Engineer: The target is a META domain-containing protein from an unclassified Pseudoalteromonas, and the sequence here may be only one domain of it. The binder is a 117-residue nanobody. Residues are numbered sequentially along each chain, not by an antibody scheme.
Target sequence: MRKNLILAMVLITGLTACAAQDQRTADALKFQHWYLTSIDGQAVKTDNTYVGFIDALQLNGHTGCNHFFASSKVEEQRLQVTNLGMTYRVCEGEVQRNESALLSTLKSSPLLQMDKETLTLTGAHTLTFVVGVAPGT
Starting nanobody: QVQLQESGGGLVQAGGSLRLSCAASGSISSLDYMGWYRQAPGKQRELVAVILDSVIFYADSVKGRFTISRDNAKNTVYLQMDSLRPEDTAVYYCNAGLKGSPFAEYWGQGTQVTVSS

The two are predicted to dock like this:
């Protein structure tokens, strides 16, 4: 009886701590725009590529070419993106390559690392972002 | 620039229906997407539905009950809300973005929807 209760308390405490960290990460992502600054260590010169999160960690953004929307959640410090929809403009060259890198990374359950001003997603590519002001507010 | 005007909100009993409209005016030749968000008392704003070209996105909580549609000739987006539940009570906001400009996002003032049990 006591051994089983102690084991259950340890498991519950451990799961609660992991979920709490995921919730803190989700809270830090919300209500900000994260502007893409590099892909795999190479600087991105444009300032029009971003991901944004709102309540329920619903995701919106701009690839530099298209607007997109998705559902997301944080699990075990990874961003899980599902149900992604996007506009159909066709771009070429570096803009198309940046769009492809952004979208493939978002779909790869990337590892989240962040501080107050920077976000790093590590998955299909390694993407870095800086925080910026949300448009139209 | 762009002005968004919502209409069609009101009080309805659970199981009922409402149809929201959002008319866009101003510099609208470059609209890329339109959509609906909602904010319930004591909660943060959430996405309900978005229409991007021919692609439609719905929040899981409204799939099968809500239908978004767009009349490009009138630059108006509609949200048909069927099988309404008390949990759908919120202020509903129209939202729109422009092509080629990730910074030009517009919001309406909102319309109240109240679903009584």
């Amino acid at each position: 009886m006591r051994k089983n209760l102690i084991l259950a308390m340890v498991l519950i405490t451990g799961l609660t701590a992991c979920a709490a960290q995921d919730q803190r990460t989700a809270d830090a992502l919300k209500f900000q725009h994260w502007y893409l600054t590099s892909i795999d260590g190479q600087a991105v010169k444009t300032d029009n590529t971003y991901v944004g999160f709102i309540d329920a960690l619903q995701l919106n953004g701009h690839t530099g070419c298209n607007h997109f929307f998705a559902s997301s959640k944080v699990e075990e410090q990874r961003l899980q993106v599902t149900n992604l929809g996007m506009t159909y403009r066709v771009c070429e060259g570096e803009v198309q390559r940046n769009e492809s890198a952004l979208l493939s990374t978002l779909k790869s359950s990337p590892l989240l690392q962040m501080d107050k001003e920077t976000l790093t997603l590590t998955g299909a590519h390694t993407l870095t972002f800086v925080v910026g002001v949300a448009p139209g507010t | 620039q762009v002005q968004l005007q919502e209409s069609g909100g009101g009080l309805v009993q659970a199981g009922g229906s409402l149809r929201l409209s959002c008319a866009a005016s101003g510099s609208i030749s470059s609209l890329d997407y339109m959509g609906w968000y909602r904010q319930a008392p004591g909660k943060q704003r959430e996405l309900v539905a978005v229409i991007l070209d021919s692609v439609i996105f719905y929040a899981d909580s409204v799939k099968g009950r809500f239908t978004i549609s767009r009349d490009n000739a009138k630059n108006t987006v509609y949200l048909q809300m069927d099988s309404l539940r008390p949990e759908d009570t919120a202020v509903y906001y129209c939202n729109a973005g422009l092509k080629g400009s990730p910074f030009a996002e517009y919001w309406g003032q909102g319309t109240q929807v109240t679903v009584s049990s």
What does the site on the target look like?

Analyst: It is mostly strand surface, with loops at its edges. The strands present aromatic residues (F31, Y35, Y50, F69), histidines (H33, H62, H67), polar residues such as Q58 and N60, and one acid, D55. The loops add N48, the stretch from N83 to Y88, and A134 with P135. So the site is greasy in patches, with polar groups between them.

Engineer: And how does the starting nanobody sit on it?

Analyst: All three CDRs take part. In CDR1, the binder's D32 hydrogen-bonds to the target's H67, and Y33 lies against H67 and F69. In CDR2, V50 and L52 meet F69, V55 touches Y88, and F57 rests on A70 and N83. In CDR3, P102 contacts N48, Y50 and H62, while F103 reaches Y35 and P135. Framework residues Y37, Q44 and L47 fill in around I54, D55, F31 and Q58. Every structure and every outcome we discuss is a computed prediction; nothing here has been tested at the bench, so whether any of these designs binds is unknown.

Engineer: The first candidate carries P102→V, in CDR3. How does it fare?

Analyst: It is inferior by the score, so the starting design remains the incumbent. P102 touches the target's N48, Y50 and H62. With V102 the model does not settle on a trustworthy placement, so there are no new contacts to compare. Both side chains are small and apolar, and the contacts alone don't say why one is preferred.

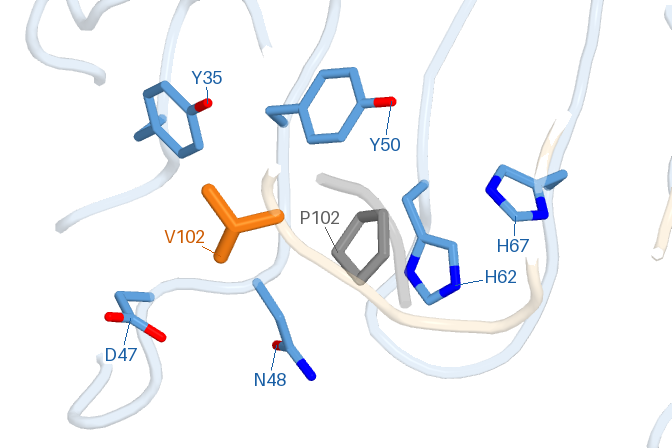
P102→V laid onto the earlier design's pose, near the target's N48, Y50 and H62, with the old side chain in gray, the new one in orange and the target's residues in blue. These views use one predicted model apiece and draw its polar contacts as dashes; a bond that most other predictions lack is treated as absent in the text.

Engineer: Next is V55→F in CDR2, where V55 touches only Y88 of the target.

Analyst: This candidate is far superior by the score and becomes the incumbent. F55 leaves Y88 and lies against N83, L84 and G85 in the neighbouring loop. Nearby, the binder's L47 now meets I54 and F103 meets Y50, while D32 no longer packs against H67. The binder's E46 also comes close to D55, an unhelpful pairing of two negative charges. A likely reason for the gain is size: phenylalanine offers the loop much more apolar surface than valine.

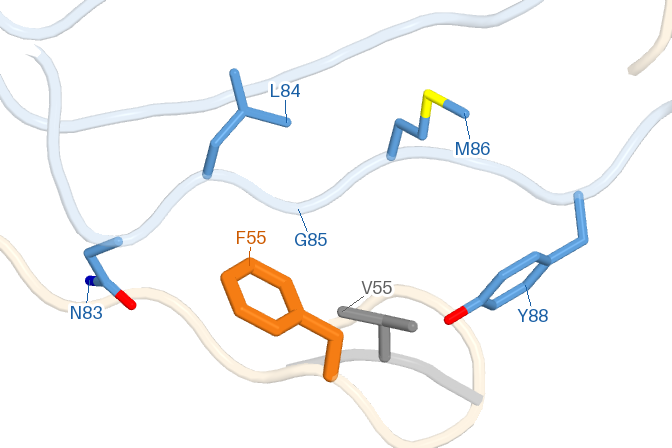
V55→F beside the target's N83, L84, G85, M86 and Y88.

Engineer: Keeping F55, the next candidate has F57→I, also in CDR2. What does F57 do beforehand?

Analyst: The candidate is far inferior by the score, and the incumbent stands. In the incumbent, F57 packs against the target's Q58 and A70. I57 gets no dependable placement, so its contacts can't be read. Isoleucine is still greasy but has no flat ring, and the loss of aromaticity may be what hurts.

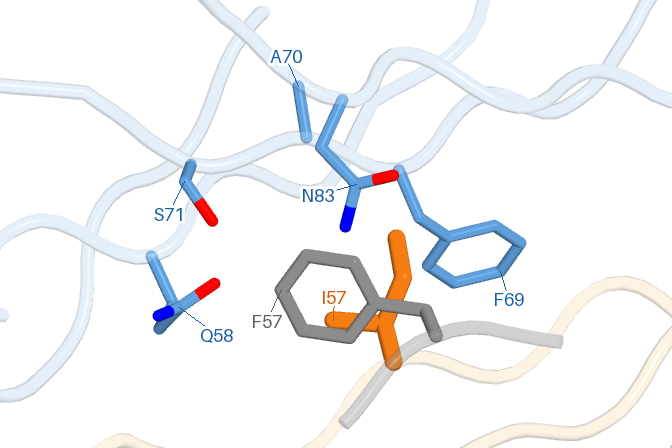
F57→I near the target's Q58, F69, A70, S71 and N83.

Engineer: What about L52→Q, which puts a polar side chain in the middle of CDR2?

Analyst: It is inferior by the score and is not carried forward. L52 touches F69 and T87 on the target; Q52 keeps T87 but loses F69. The binder's F55 shifts to take up F69 and Y88, and E46 moves away from D55, yet these changes don't rescue the candidate. Polarity is the probable cause, since glutamine is a poor match for an aromatic neighbour such as F69.

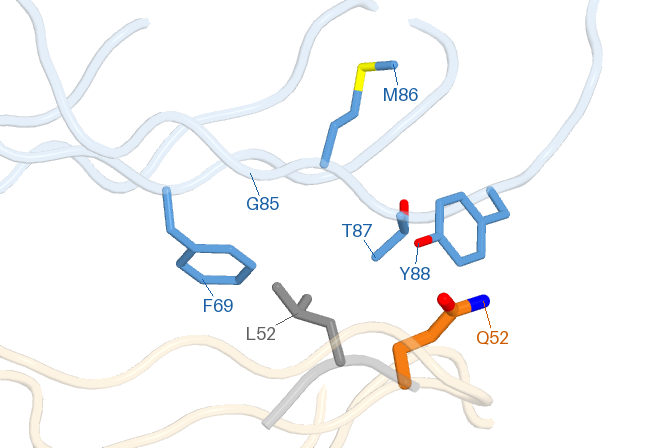
L52→Q near the target's F69, G85, M86, T87 and Y88.

Engineer: Then K99→A, in CDR3. K99 is positively charged, and so is the nearest target residue, R89. Does removing the charge matter?

Analyst: Hardly at all: the two are about level by the score, and the incumbent is kept. Both K99 and A99 sit at the margin of contact with R89. The one other difference is that the binder's L47 no longer packs against I54. The like charges are probably too loosely engaged to cost much in the first place.

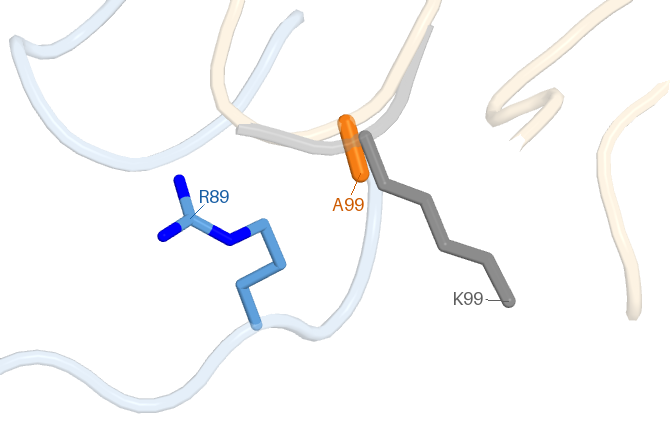
K99→A beside the target's R89.

Engineer: Position 57 comes up again, this time with F57→W. The incumbent still has F57 on Q58 and A70.

Analyst: This one is superior by the score, and W57 is carried forward together with F55. W57 packs against the target's F69, A70 and N83, and its side chain hydrogen-bonds to the backbone of N83. The binder's F55 also gains F69, M86 and T87, while L52 gives up F69 and D32 gives up T87. Tryptophan is larger than phenylalanine and can also hydrogen-bond, which plausibly suits a spot where apolar and polar groups lie side by side.

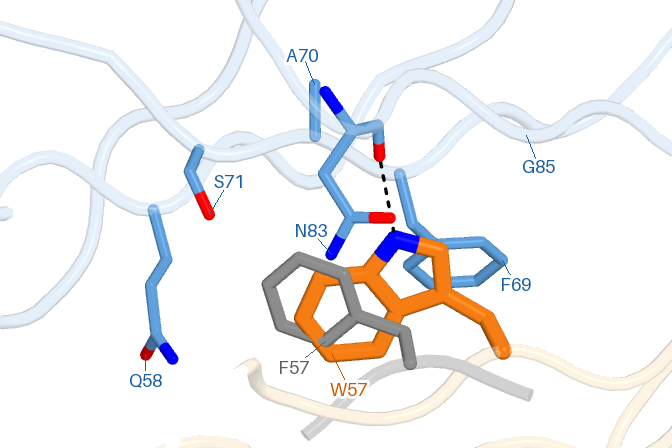
F57→W near the target's Q58, F69, A70, S71, N83 and G85.

Engineer: Now S54→R, in CDR2 next to F55. It swaps a small polar residue for a long, charged one.

Analyst: It is about level with the incumbent by the score, so the incumbent is unchanged. S54 only grazes the target's Y88, and R54 does no more than that. The position seems to lie at the rim, where a change of size and charge meets little of the target.

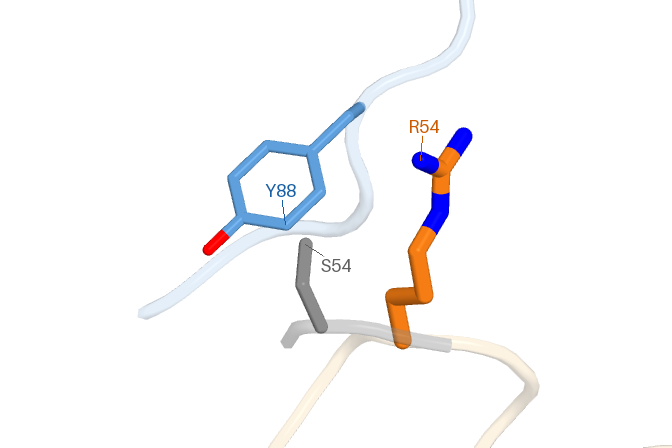
S54→R beside the target's Y88.

Engineer: L52 returns as L52→F. Here the greasy character is kept and the side chain becomes aromatic.

Analyst: The candidate is inferior by the score, and L52 stays. In the current incumbent L52 packs against T87 alone, and F52 makes that same contact. The contact list therefore doesn't explain the drop. The extra bulk may fit poorly here, but that is a guess.

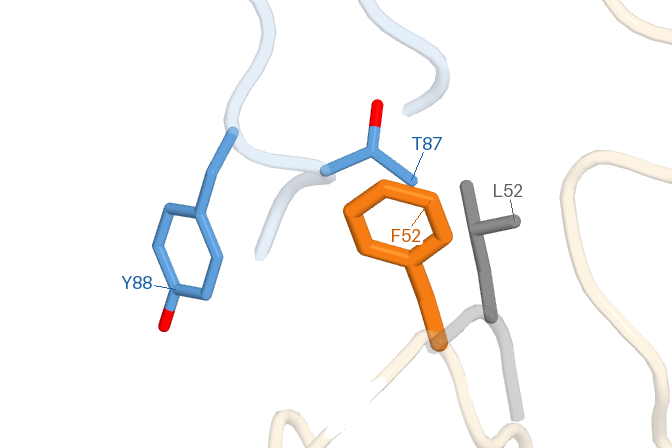
L52→F near the target's T87 and Y88.

Engineer: On to CDR1 with Y33→L. Y33 lies against H67 and F69, so the substitution trades an aromatic ring with a hydroxyl for a smaller, purely apolar side chain.

Analyst: It is far superior by the score, and L33 joins F55 and W57 in the new incumbent. The result is striking because contacts are lost: L33 keeps F69 but not H67, D32 drops its hydrogen bond to H67, and P102 leaves N48. The only listed gain is the binder's F103 packing against H33. One reading is that a compact apolar side chain suits F69 better than a bulky one with a polar tip, though the contacts don't prove it.

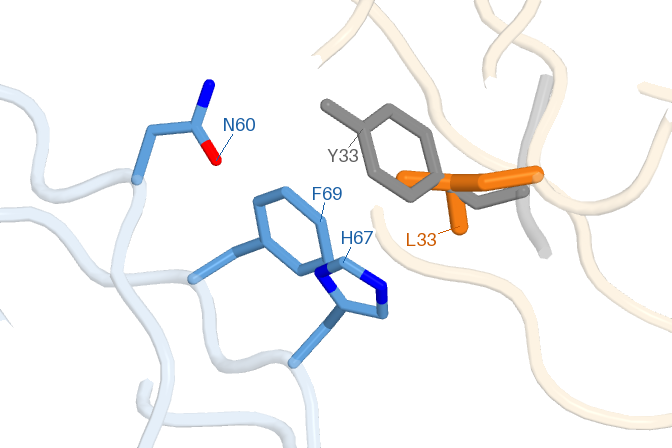
Y33→L near the target's N60, H67 and F69.

Engineer: L33→F then tests the ring without the hydroxyl. What happens?

Analyst: It is far inferior by the score, and L33 is retained. F33 packs against both H67 and F69, and D32 recovers its hydrogen bond to H67. Against that, the binder's D60 loses its packing with N83 and F103 loses H33. Since the hydroxyl is absent here, the size of the ring is the likelier problem at this position. More contacts with H67 evidently don't bring a better prediction.

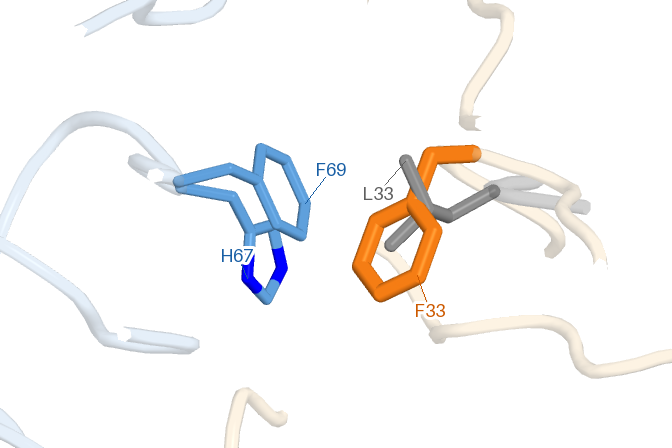
L33→F near the target's H67 and F69.

Engineer: Back to position 55, with F55→G. The incumbent's F55 now touches F69, G85, M86, T87 and Y88.

Analyst: Removing the side chain leaves the candidate far inferior by the score, and the incumbent holds. G55 has no lasting contact with the target. The neighbouring S54 picks up a hydrogen bond to the backbone of M86 and packs against Y88, but Q44 loses D55 and D60 loses N83. Glycine has no side chain to cover this greasy patch, which probably accounts for much of the fall.

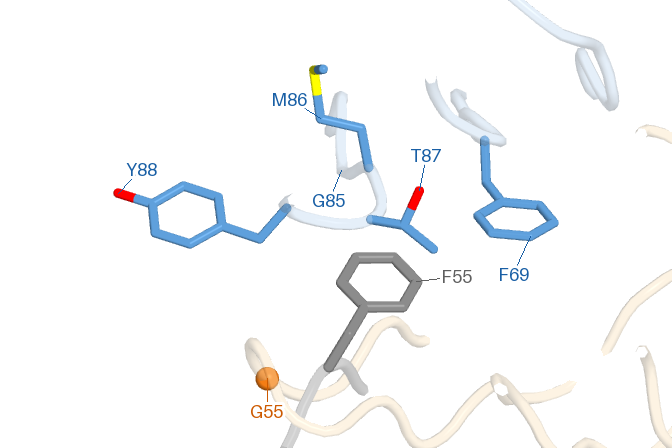
F55→G near the target's F69, G85, M86, T87 and Y88.

Engineer: And W57→H? Histidine keeps a ring and can still hydrogen-bond.

Analyst: It is far inferior by the score, so W57 stays. In the incumbent, W57 packs against F69, A70 and N83, and its side chain hydrogen-bonds to the backbones of F69 and N83. H57 keeps only the packing on F69. Elsewhere, Y37 loses a hydrogen bond to N60 and D60 loses its packing with N83. Histidine's smaller, more polar ring probably covers too little of the apolar surface.

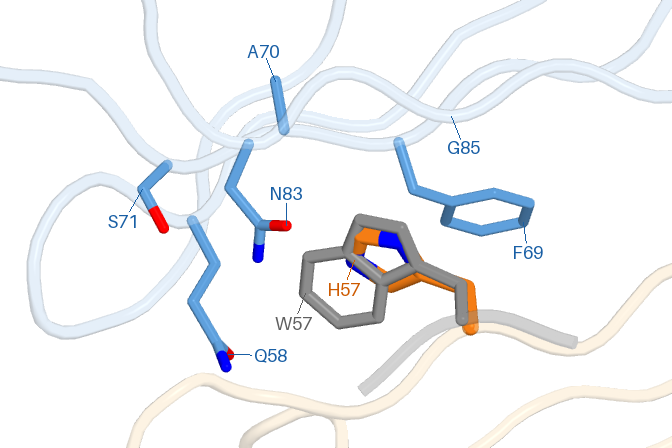
W57→H near the target's Q58, F69, A70, S71, N83 and G85.

Engineer: F55→Y looks like a small change, just one added hydroxyl.

Analyst: Yet the candidate is far inferior by the score, and F55 remains. Y55 keeps all five of F55's contacts and adds a hydrogen bond from its side chain to the backbone of M86. Y37 gains I54 and L52 gains H67, while F103 loses Y50. The contacts don't account for so large a drop. One possibility is that burying a polar hydroxyl costs more than the new bond returns.

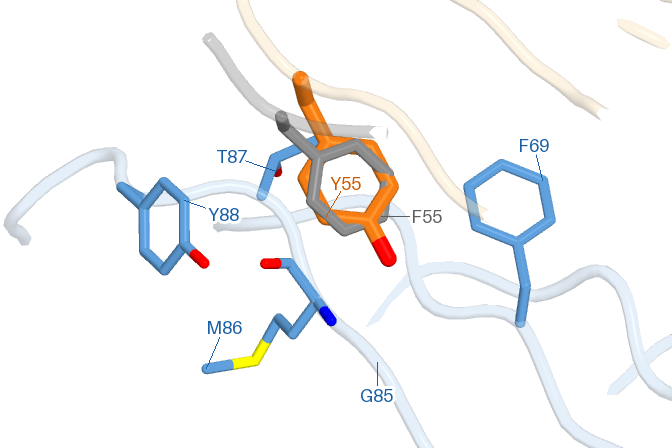
F55→Y near the target's F69, G85, M86, T87 and Y88.

Engineer: F55→V restores the starting residue at that position, now alongside L33 and W57.

Analyst: It is far inferior by the score, and the incumbent is kept. V55 touches only T87, where F55 touches five residues. The binder's R45 and Y37 gain packing on D55 and I54, and L52 gains H67, but Y37 loses its bond to N60, L47 loses F69 and F103 loses Y50. Valine seems too small to span this loop, which agrees with the earlier V55→F result.

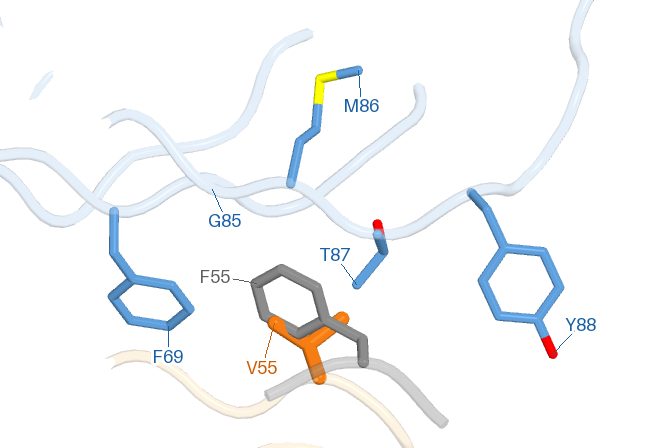
F55→V near the target's F69, G85, M86, T87 and Y88.

Engineer: Likewise, W57→F brings back the original phenylalanine at position 57. How does it do?

Analyst: It is far inferior by the score, so W57 is retained. F57 still packs against F69 and N83, and adds G85, but it loses A70 and both side-chain hydrogen bonds. The backbone hydrogen bond from the binder's Y58 to N83 goes too, as does F103's packing on Y50. Phenylalanine is aromatic but has no group to hydrogen-bond with, a plausible reason for its falling behind tryptophan.

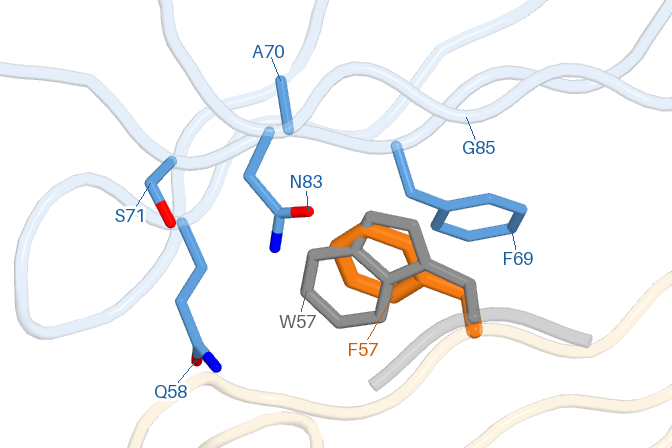
W57→F near the target's Q58, F69, A70, S71, N83 and G85.

Engineer: L33→P comes next, in CDR1.

Analyst: This is far inferior by the score, and L33 stays. P33 makes no lasting contact with the target, so the packing on F69 is gone. R45 gains a salt bridge with D55 and Y37 gains I54, though Y37 loses N60. Even a new pairing of opposite charges doesn't offset the change. Proline is smaller than leucine and stiffens the backbone, and either could contribute.

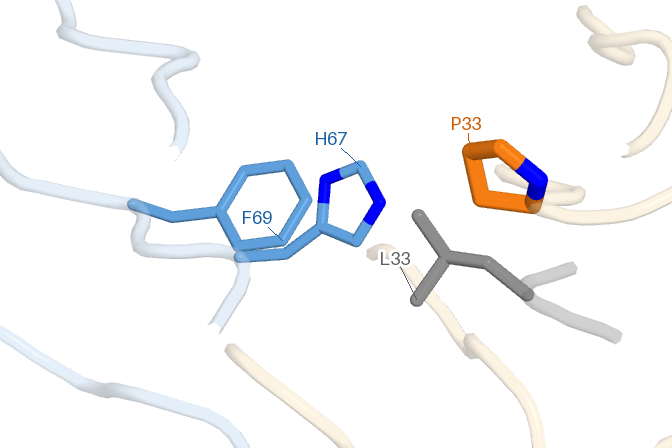
L33→P near the target's H67 and F69.

Engineer: And L33→S, which is small and polar?

Analyst: It too is far inferior by the score, and the incumbent is unchanged. S33 has no steady contact with the target, so F69 is again left uncovered at this position. Serine is probably both too short and too polar for an aromatic neighbour.

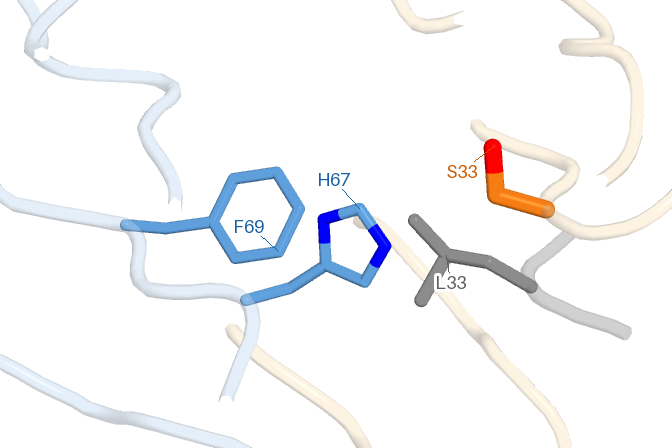
L33→S near the target's H67 and F69.

Engineer: Which design stands at the end, and how does it compare with the start?

Analyst: The best is the incumbent carrying V55→F, F57→W and Y33→L. It is far superior to the starting design by the score, and its interface is modelled with confidence.
Final nanobody: QVQLQESGGGLVQAGGSLRLSCAASGSISSLDLMGWYRQAPGKQRELVAVILDSFIWYADSVKGRFTISRDNAKNTVYLQMDSLRPEDTAVYYCNAGLKGSPFAEYWGQGTQVTVSS

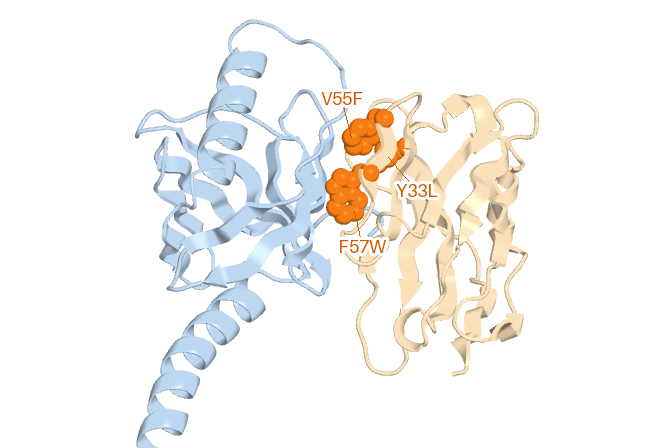
The whole final complex, with the target in pale blue, the binder in pale orange and the side chains that differ from the start as orange spheres.

Engineer: So what does this target want from a binder?

Analyst: The predictions favor a greasy CDR1 and CDR2 surface with a few well-placed hydrogen bonds. Position 33 favors leucine against the target's F69: tyrosine and phenylalanine are too bulky or otherwise ill-suited, and proline and serine lose the contact. Position 55 favors phenylalanine over the loop from G85 to Y88. Glycine and valine cover too little, and tyrosine falls far behind even with an extra hydrogen bond.

Engineer: And positions 57 and 52?

Analyst: Position 57 favors tryptophan, which combines broad packing on F69, A70 and N83 with side-chain hydrogen bonds; phenylalanine, histidine and isoleucine all do worse. Position 52 favors leucine over glutamine or phenylalanine, though the contacts explain the phenylalanine result poorly. In CDR3, proline at 102 is preferred to valine, the only alternative tried, and F103 fills a pocket of H33, Y35, Y50, A134 and P135 but is never varied. The same caution applies to the framework contacts, such as Q44 with D55 and D60 with S71 and N83.

Engineer: What should a designer avoid?

Analyst: Avoid polar or undersized side chains at 33 and 55, and don't assume that more contacts or one more hydrogen bond means a better prediction: L33→F and F55→Y add them and still drop sharply. Positions 54 and 99 matter little in the changes tried, so effort is better spent on the CDR1 and CDR2 residues that face F69 and the N83 to Y88 loop.